The target is a DUF3024 domain-containing protein.

Target sequence: MPVPPERLKERIAYIVNHHGTQHRPRLEEVTITWRGSFGYLIAWDGFLPGMNEQIKLCRIEYLGDDEEWGFAIYDPATETYVPSQLTTGRDTGHPTEAFDTAAIIHLADYTA

Starting antibody Fv, numbered sequentially along each chain: VH: QVQLVQSGAEVKKPGASVKVSCKAFGYTFTRRLMHWVRQAPGQGLEWVGWITPYDGGTNYAQKFQGRVTMTRDTSISTAYMELSRLRSDDTAVYYCARTDRPSGTLRIWGQGTMVTVSS VL: DIQMTQSPSSVSASVGDRVTIACRASESVLYALNWYQQRPGKAPQLLIYAISFLMSGVPSRFSGSGSGTDFTLTINSLQPEDFATYYCQQFRSKRWTFGGGTKLEIK

Computed backbone of the complex, before any changes:
Amino acid sequence: MPVPPERLKERIAYIVNHHGTQHRPRLEEVTITWRGSFGYLIAWDGFLPGMNEQIKLCRIEYLGDDEEWGFAIYDPATETYVPSQLTTGRDTGHPTEAFDTAAIIHLADYTA
Amino acid sequence: QVQLVQSGAEVKKPGASVKVSCKAFGYTFTRRLMHWVRQAPGQGLEWVGWITPYDGGTNYAQKFQGRVTMTRDTSISTAYMELSRLRSDDTAVYYCARTDRPSGTLRIWGQGTMVTVSS
Amino acid sequence: DIQMTQSPSSVSASVGDRVTIACRASESVLYALNWYQQRPGKAPQLLIYAISFLMSGVPSRFSGSGSGTDFTLTINSLQPEDFATYYCQQFRSKRWTFGGGTKLEIK
Repeated sequence: MPVPPERLKERIAYIVNHHGTQHRPRLEEVTITWRGSFGYLIAWDGFLPGMNEQIKLCRIEYLGDDEEWGFAIYDPATETYVPSQLTTGRDTGHPTEAFDTAAIIHLADYTA
Repeated sequence: QVQLVQSGAEVKKPGASVKVSCKAFGYTFTRRLMHWVRQAPGQGLEWVGWITPYDGGTNYAQKFQGRVTMTRDTSISTAYMELSRLRSDDTAVYYCARTDRPSGTLRIWGQGTMVTVSS
Repeated sequence: DIQMTQSPSSVSASVGDRVTIACRASESVLYALNWYQQRPGKAPQLLIYAISFLMSGVPSRFSGSGSGTDFTLTINSLQPEDFATYYCQQFRSKRWTFGGGTKLEIK
């Protein structure tokens, strides 16, 4: 399984955070926790500074291509990540597309 | 523990207004959106709108634009829905309901407030 | 607003039957489709979110499926406690809508 280079991780984290907070300004931050080929996208709400609520969104998978990542959406009922299609109908895409897809389900309350 | 408690039943004449309250307990009121959903006797659920308690922003179903006003008072953790120019087909139980996780869902409902509009 | 059409409006079935309830959206709602159960005299309860994810405590005889505009709630091996009205609800748009409901009557 390919592992994303550190510079790519930093760049993807920046792009996702910028995209997420721009499109959902009620969020304080969007972060990615990395494990092997996987990145775990987490949103943090901004309603109570210092006590931000964590909202698990989705998991992305590095496939060796900077532009096409695997996608699994977080299911809070089972606490698992379920492989799913992006809003484009594709199984892979950019991490900002992964954010947008997960935001439909997990950030409906944070619509700008 | 988390609970929404609504104001009591109302009887109104056509043309009047009604304001229903929904007091929240057991959570930070400003962290969750509040929705209003009504149900006429023997009929289905009808979404009225939502309010964002932290900034007062609202979105209403198109059917209710111009007749409904949703407000809140964060100091007493209370949301309000006011419906004006009442007519007999506004007779319904009005629920407040809070979003929860997963988002886009209504898991916490108030007990409902019966509003009867009769001449 | 996105129109949600449920069919049938009512169904009468026996304990042990398989029941299927349909919901159609006037435009794609992607994954943003929930199902609620409402028993007589009670507030609605969330049953399934995002098409097919069962809420905690919901029996496995319930399932949801579909995509885009066409969705189905299925109850396998109907039980007496399943007597209720079922609603689909979309949240793809800022302006949510419910389907008209399907009343399930147990013979």

Every structure and outcome here is a prediction from a modeled interface, with nothing measured.

## Design 1

How does heavy-chain Y54L + light-chain F91P compare with the starting sequence?

Prediction: It ranks far lower. In the start, heavy-chain Tyr54 rests against target Phe47, and light-chain Phe91 against target Ile105 and Ala108. The mutant cannot be placed reliably on the target. Losing either ring, or constraining the backbone with proline, could be responsible. The start remains the parent sequence, which changes only when a design outranks it.

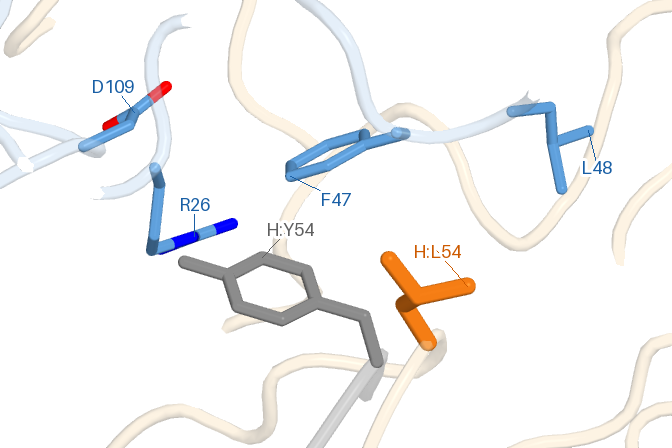
Heavy-chain Y54L, with the old side chain gray, the new one orange, and target Arg26, Phe47, Leu48 and Asp109 blue. Here and below, any dashes link polar atoms that lie close in one sampled model; the text counts only contacts that most of the models share.

## Design 2

What does heavy-chain T30F + R31L + light-chain F91A do?

Prediction: The effect is strongly negative, and no dependable binding geometry emerges. Heavy-chain Arg31 forms salt bridges with target Asp45 and Glu53, which leucine cannot make, and alanine removes the light-chain Phe91 ring. Heavy-chain Thr30 only grazes target Phe47; the effect of replacing it cannot be separated out.

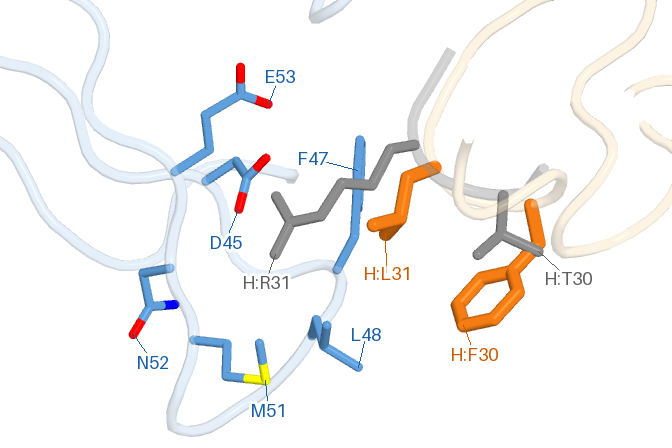
Heavy-chain T30F + R31L, laid onto the parent's pose beside target Asp45, Phe47 and Glu53.

## Design 3

Where does heavy-chain L33N + R101S + light-chain Y31L rank?

Prediction: It ranks higher and becomes the parent sequence. Heavy-chain Asn33 keeps leucine's contact with target Asp109 and adds side-chain and backbone hydrogen bonds, plausibly a better match for an acidic partner. Heavy-chain Pro102 also gains contact with target Ile105.

Heavy-chain Ser101 gives up arginine's contacts, including a salt bridge to target Glu53. Light-chain Leu31 keeps target Ile105 but loses Gln85 and Thr101. The gain belongs to the combination.

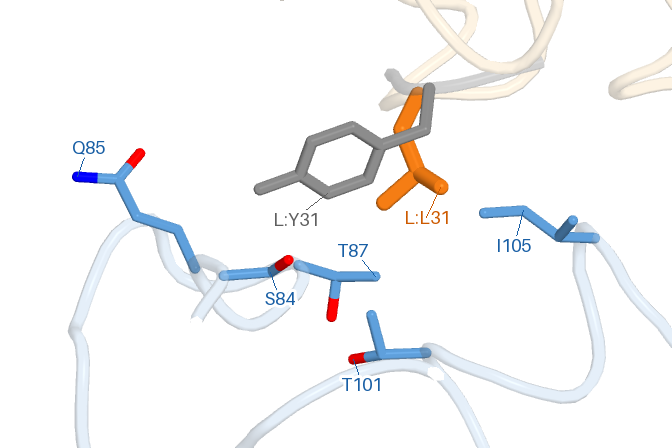
Light-chain Y31L beside target Gln85, Thr101 and Ile105.

## Design 4

What follows from heavy-chain R31K + G104L?

Prediction: The design ranks far lower. Lysine keeps the positive charge but loses both salt bridges, resting on target Met51 instead. Leucine, like the glycine it replaces, only brushes the target around Ile105. Its bulk may displace the loop, since heavy-chain Pro102 loses that same target residue.

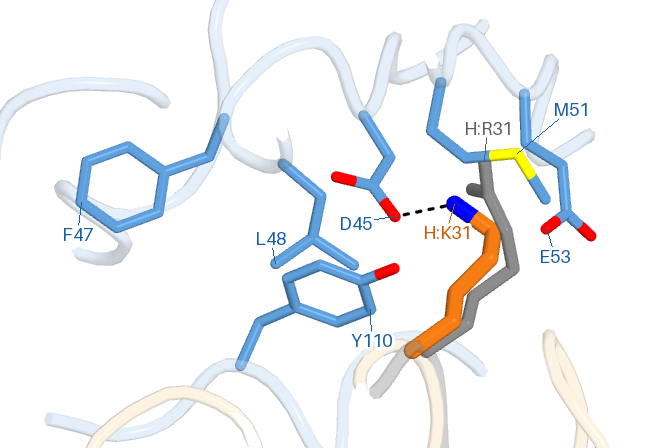
Heavy-chain R31K near target Asp45, Met51 and Glu53.

## Design 5

How does heavy-chain T52A + P102I fare?

Prediction: It ranks lower. Heavy-chain Pro102 fits against target Pro76, Ile105 and His106, whereas isoleucine retains only Pro76, suggesting that the compact, rigid ring suits this spot. Heavy-chain Thr52 has only a marginal contact with target Arg26 to lose.

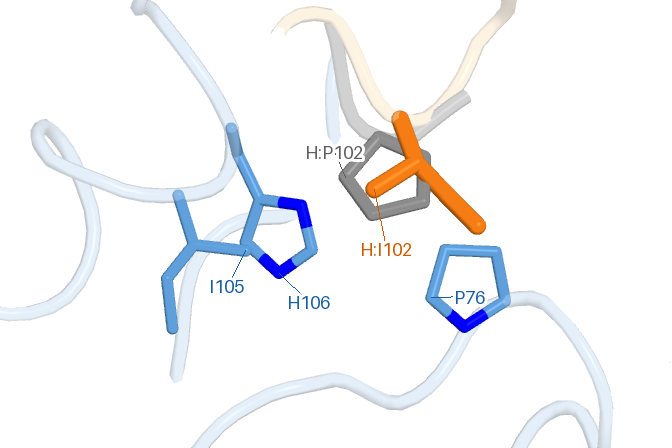
Heavy-chain P102I with target Pro76, Ile105 and His106.

## Design 6

What is the effect of heavy-chain R32K + G104Y?

Prediction: It is strongly negative, and the complex is too uncertain to assign new contacts. Lysine may fail to reproduce the salt bridge from heavy-chain Arg32 to target Glu53, or tyrosine may not fit where glycine lies close to target Ile105 and Ala108.

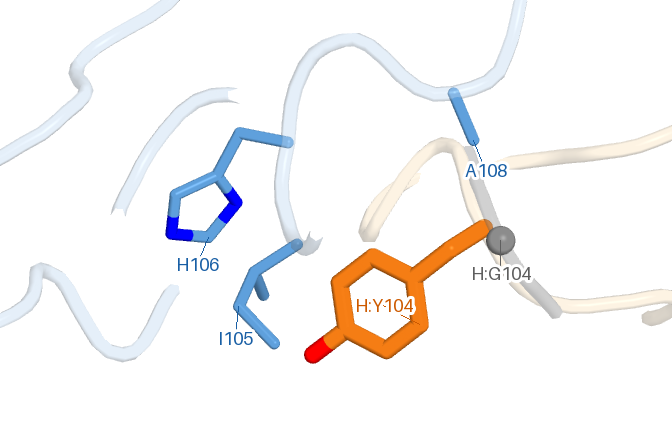
Heavy-chain G104Y beside target Ile105, His106 and Ala108.

## Design 7

Does heavy-chain N33R + light-chain Y49N rank higher or lower?

Prediction: It ranks much lower. Heavy-chain Arg33 hydrogen-bonds to target Ala108, Asp109 and Thr111, but brings its positive charge near target Arg26. Shortening light-chain Tyr49 removes a hydrogen bond to target Asp75 and most contact with Ile105. Repulsion and lost reach may both contribute.

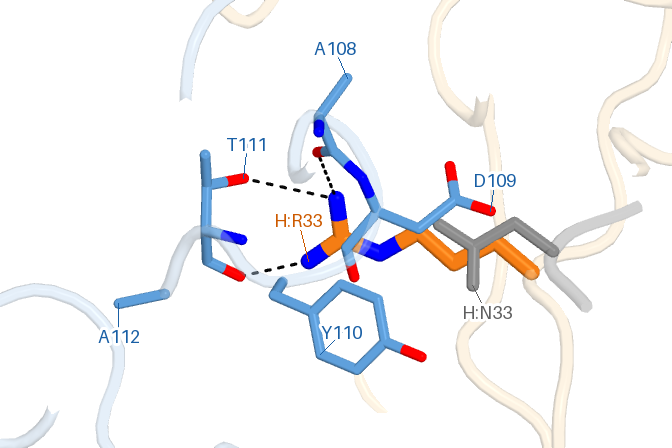
Heavy-chain N33R near target Ala108, Asp109 and Thr111.

## Design 8

What happens with heavy-chain T99N + light-chain F91M?

Prediction: The effect is large and negative. Heavy-chain Asn99 hydrogen-bonds to target Asp109 as threonine does, but heavy-chain Asn33 and Ser103 each lose a bond to that residue. Light-chain Met91 touches only target Ile105, where phenylalanine also covers Ile104. Preserving one residue's bond apparently need not preserve the surrounding network.

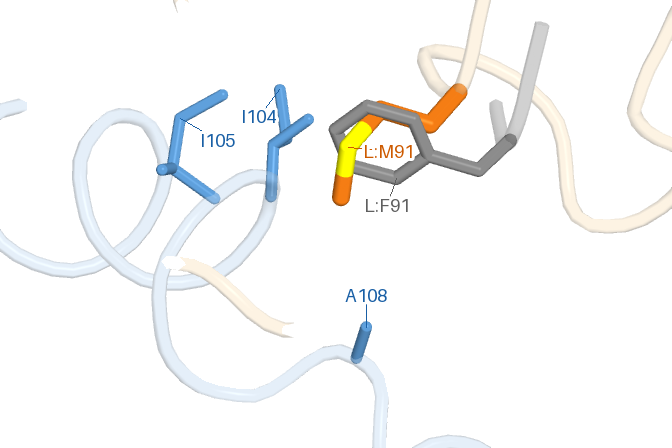
Light-chain F91M with target Ile104, Ile105 and Ala108.

## Design 9

How does heavy-chain S103R + R107D compare with the parent sequence?

Prediction: It ranks far lower. Heavy-chain Ser103 hydrogen-bonds to the backbone of target His106, Ala108 and Asp109. Arginine, probably too long for that niche, lies against target Pro76 instead, and heavy-chain Arg32 loses its salt bridge. Heavy-chain position 107 has no consistent target contact in either form, so any contribution is likely indirect.

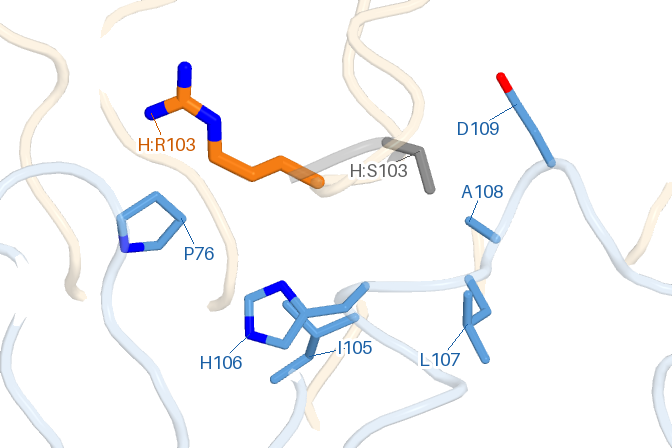
Heavy-chain S103R among target Pro76, His106, Ala108 and Asp109.

## Design 10

What does heavy-chain N33Q + light-chain A32W + F53K do?

Prediction: The effect is strongly negative, with no trustworthy placement on the target. Glutamine's extra length could upset the bonds to target Asp109, and tryptophan could crowd target Ile104. Lysine also replaces the light-chain Phe53 ring that covers target Ile73, Asp75 and Val82. These possibilities cannot be distinguished.

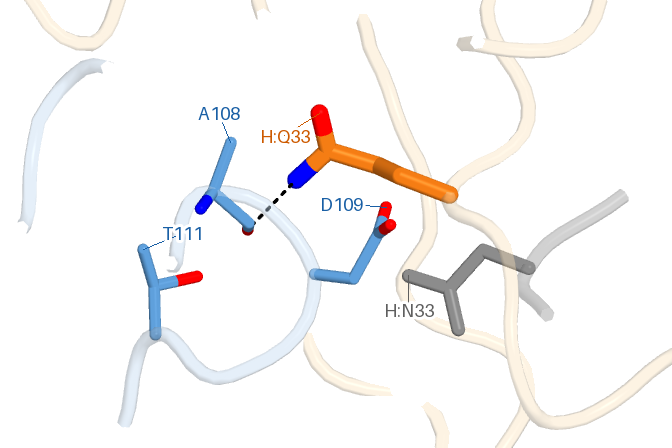
Heavy-chain N33Q beside target Ala108, Asp109 and Thr111.

## Design 11

Where does heavy-chain Y54I + T99Y rank?

Prediction: This pair ranks much lower. Heavy-chain Ile54 still meets target Phe47. Heavy-chain Tyr99 touches target Asp109 without threonine's hydrogen bond, and heavy-chain Asn33 loses its bonds there too. New interactions with target Arg26, including a salt bridge from heavy-chain Asp55, apparently do not compensate.

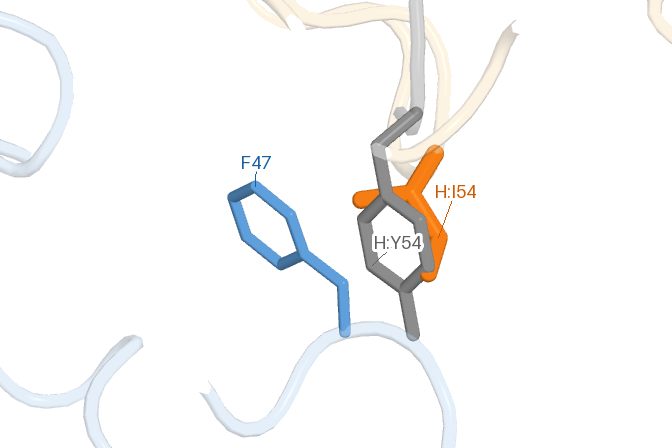
Heavy-chain Y54I next to target Phe47.

## Design 12

What follows from light-chain L54I + M55A?

Prediction: The effect is positive, and both mutations carry forward. Before and after, light-chain position 54 only skims target Ala77, and position 55 has no lasting contact, so direct contacts do not explain the result. The mutations may reposition nearby light-chain Tyr49, which trades target Ile105 for Pro76 and Ala77 and hydrogen-bonds to the latter's backbone.

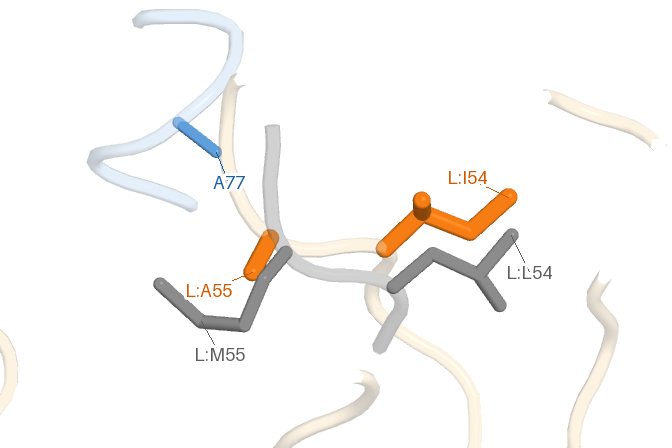
Light-chain L54I + M55A with target Ala77.

## Design 13

How does heavy-chain T30F + light-chain R92L fare?

Prediction: It ranks higher and becomes the parent sequence. Heavy-chain Phe30 covers target Phe47 and Leu48, where threonine reaches only Phe47. Light-chain Leu92 settles against target Ile104, which arginine hardly contacts in the parent. Both put nonpolar side chains on nonpolar surface, a plausible shared explanation. Heavy-chain Asn33 also regains a hydrogen bond to target Asp109 lost in Design 12.

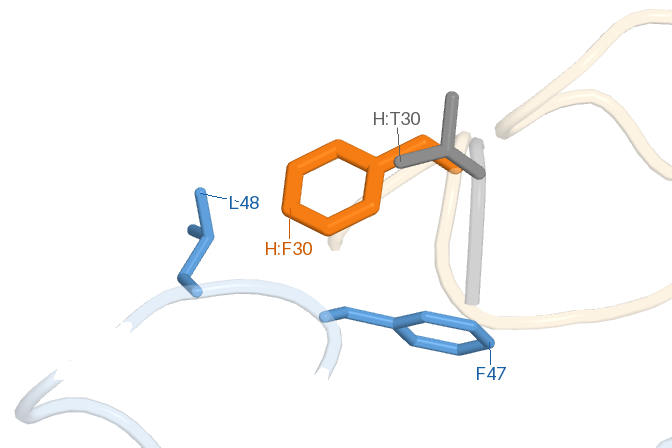
Heavy-chain T30F beside target Phe47 and Leu48.

## Design 14

What is the effect of heavy-chain Y54I + S103V + light-chain L92Y?

Prediction: It is negative. Heavy-chain Val103 contacts target Leu107, Ala108 and Asp109 but lacks the hydroxyl for serine's hydrogen bonds, and heavy-chain Gly104 loses its backbone bond to target Ile105. Light-chain Tyr92 gives up target Ile104. Since heavy-chain Ile54 retains target Phe47, the other mutations seem likelier causes.

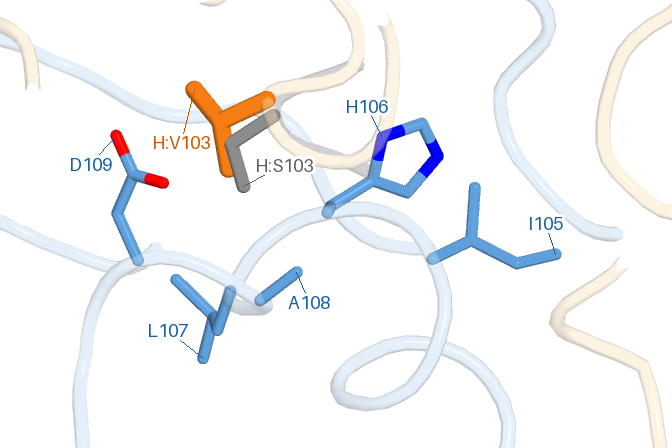
Heavy-chain S103V along target Ile105 through Asp109.

## Design 15

Does heavy-chain R31V + P102T rank higher or lower?

Prediction: It ranks far lower. Valine loses arginine's salt bridges and its hydrogen bond to the backbone of target Met51. Heavy-chain Thr102 keeps target Pro76 and makes a backbone hydrogen bond to His106, but loses proline's close fit against Ile105 and His106. Neighboring heavy-chain Ser103 also loses bonds, suggesting a shifted loop.

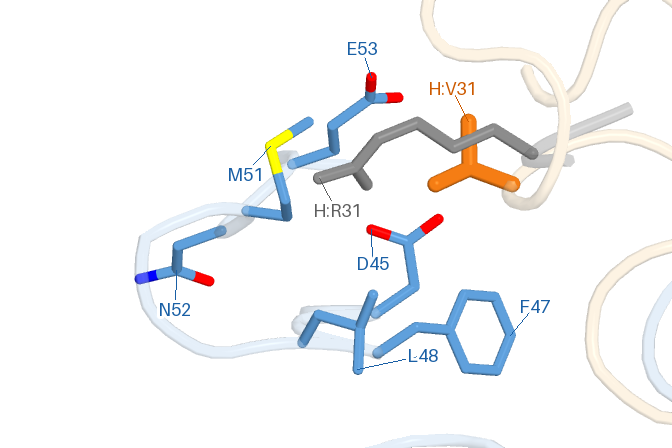
Heavy-chain R31V near target Asp45, Phe47, Met51 and Glu53.

## Design 16

What happens with heavy-chain R31Y + N33T?

Prediction: The effect is negative. Heavy-chain Tyr31 leans on target Met51 but has no charge to pair with Asp45 and Glu53. Heavy-chain Thr33 keeps a hydrogen bond to target Asp109 while losing asparagine's backbone bond and packing. Either loss could account for the result.

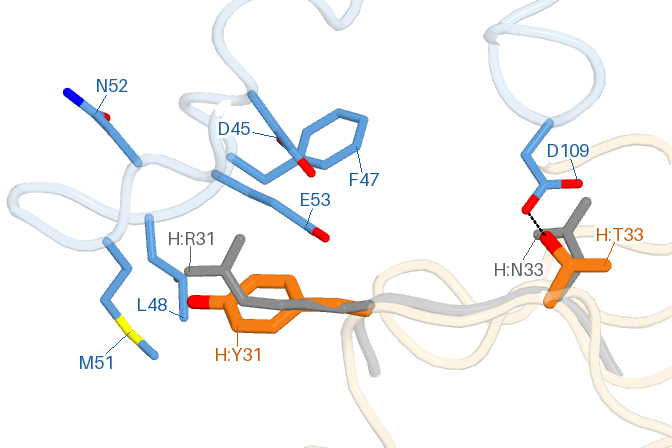
Heavy-chain R31Y + N33T with target Asp45, Met51, Glu53 and Asp109.

## What the predictions favor

Design 13 is the best overall and ranks far higher than the start, with a confidently modeled interface. It carries heavy-chain T30F + L33N + R101S and light-chain Y31L + L54I + M55A + R92L.

Final sequence: VH: QVQLVQSGAEVKKPGASVKVSCKAFGYTFFRRNMHWVRQAPGQGLEWVGWITPYDGGTNYAQKFQGRVTMTRDTSISTAYMELSRLRSDDTAVYYCARTDSPSGTLRIWGQGTMVTVSS VL: DIQMTQSPSSVSASVGDRVTIACRASESVLLALNWYQQRPGKAPQLLIYAISFIASGVPSRFSGSGSGTDFTLTINSLQPEDFATYYCQQFLSKRWTFGGGTKLEIK

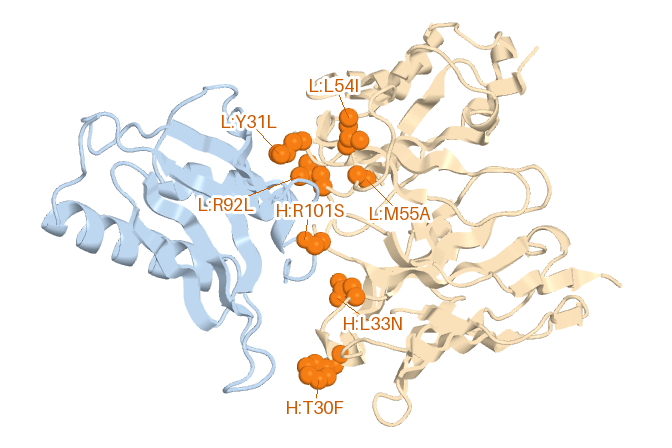
The final complex, with the target pale blue, the binder pale orange, and side chains that differ from the start as orange spheres.

Because every design combines mutations, preferences at single positions are inferences. At the target's acidic Asp45 and Glu53, the predictions favor heavy-chain Arg31, supported by Arg32. Around target Asp109 and the adjoining backbone, they favor short polar side chains: heavy-chain Asn33, Thr99 and Ser103, with compact Pro102 and Gly104 against the target helix.

The target's nonpolar patches favor aromatic or aliphatic partners. Heavy-chain Phe30 and Tyr54 cover target Phe47, while light-chain Leu31, Phe91 and Leu92 cover the patch formed by target Ile104 and Ile105. Light-chain Tyr49 and Phe53 supply rings around target Asp75, with the tyrosine adding a hydrogen bond.

The predictions disfavor designs that replace heavy-chain Arg31, even with lysine, that remove the rings at light-chain positions 49, 53 or 91, or that put long or bulky side chains at heavy-chain positions 33, 99, 103 or 104.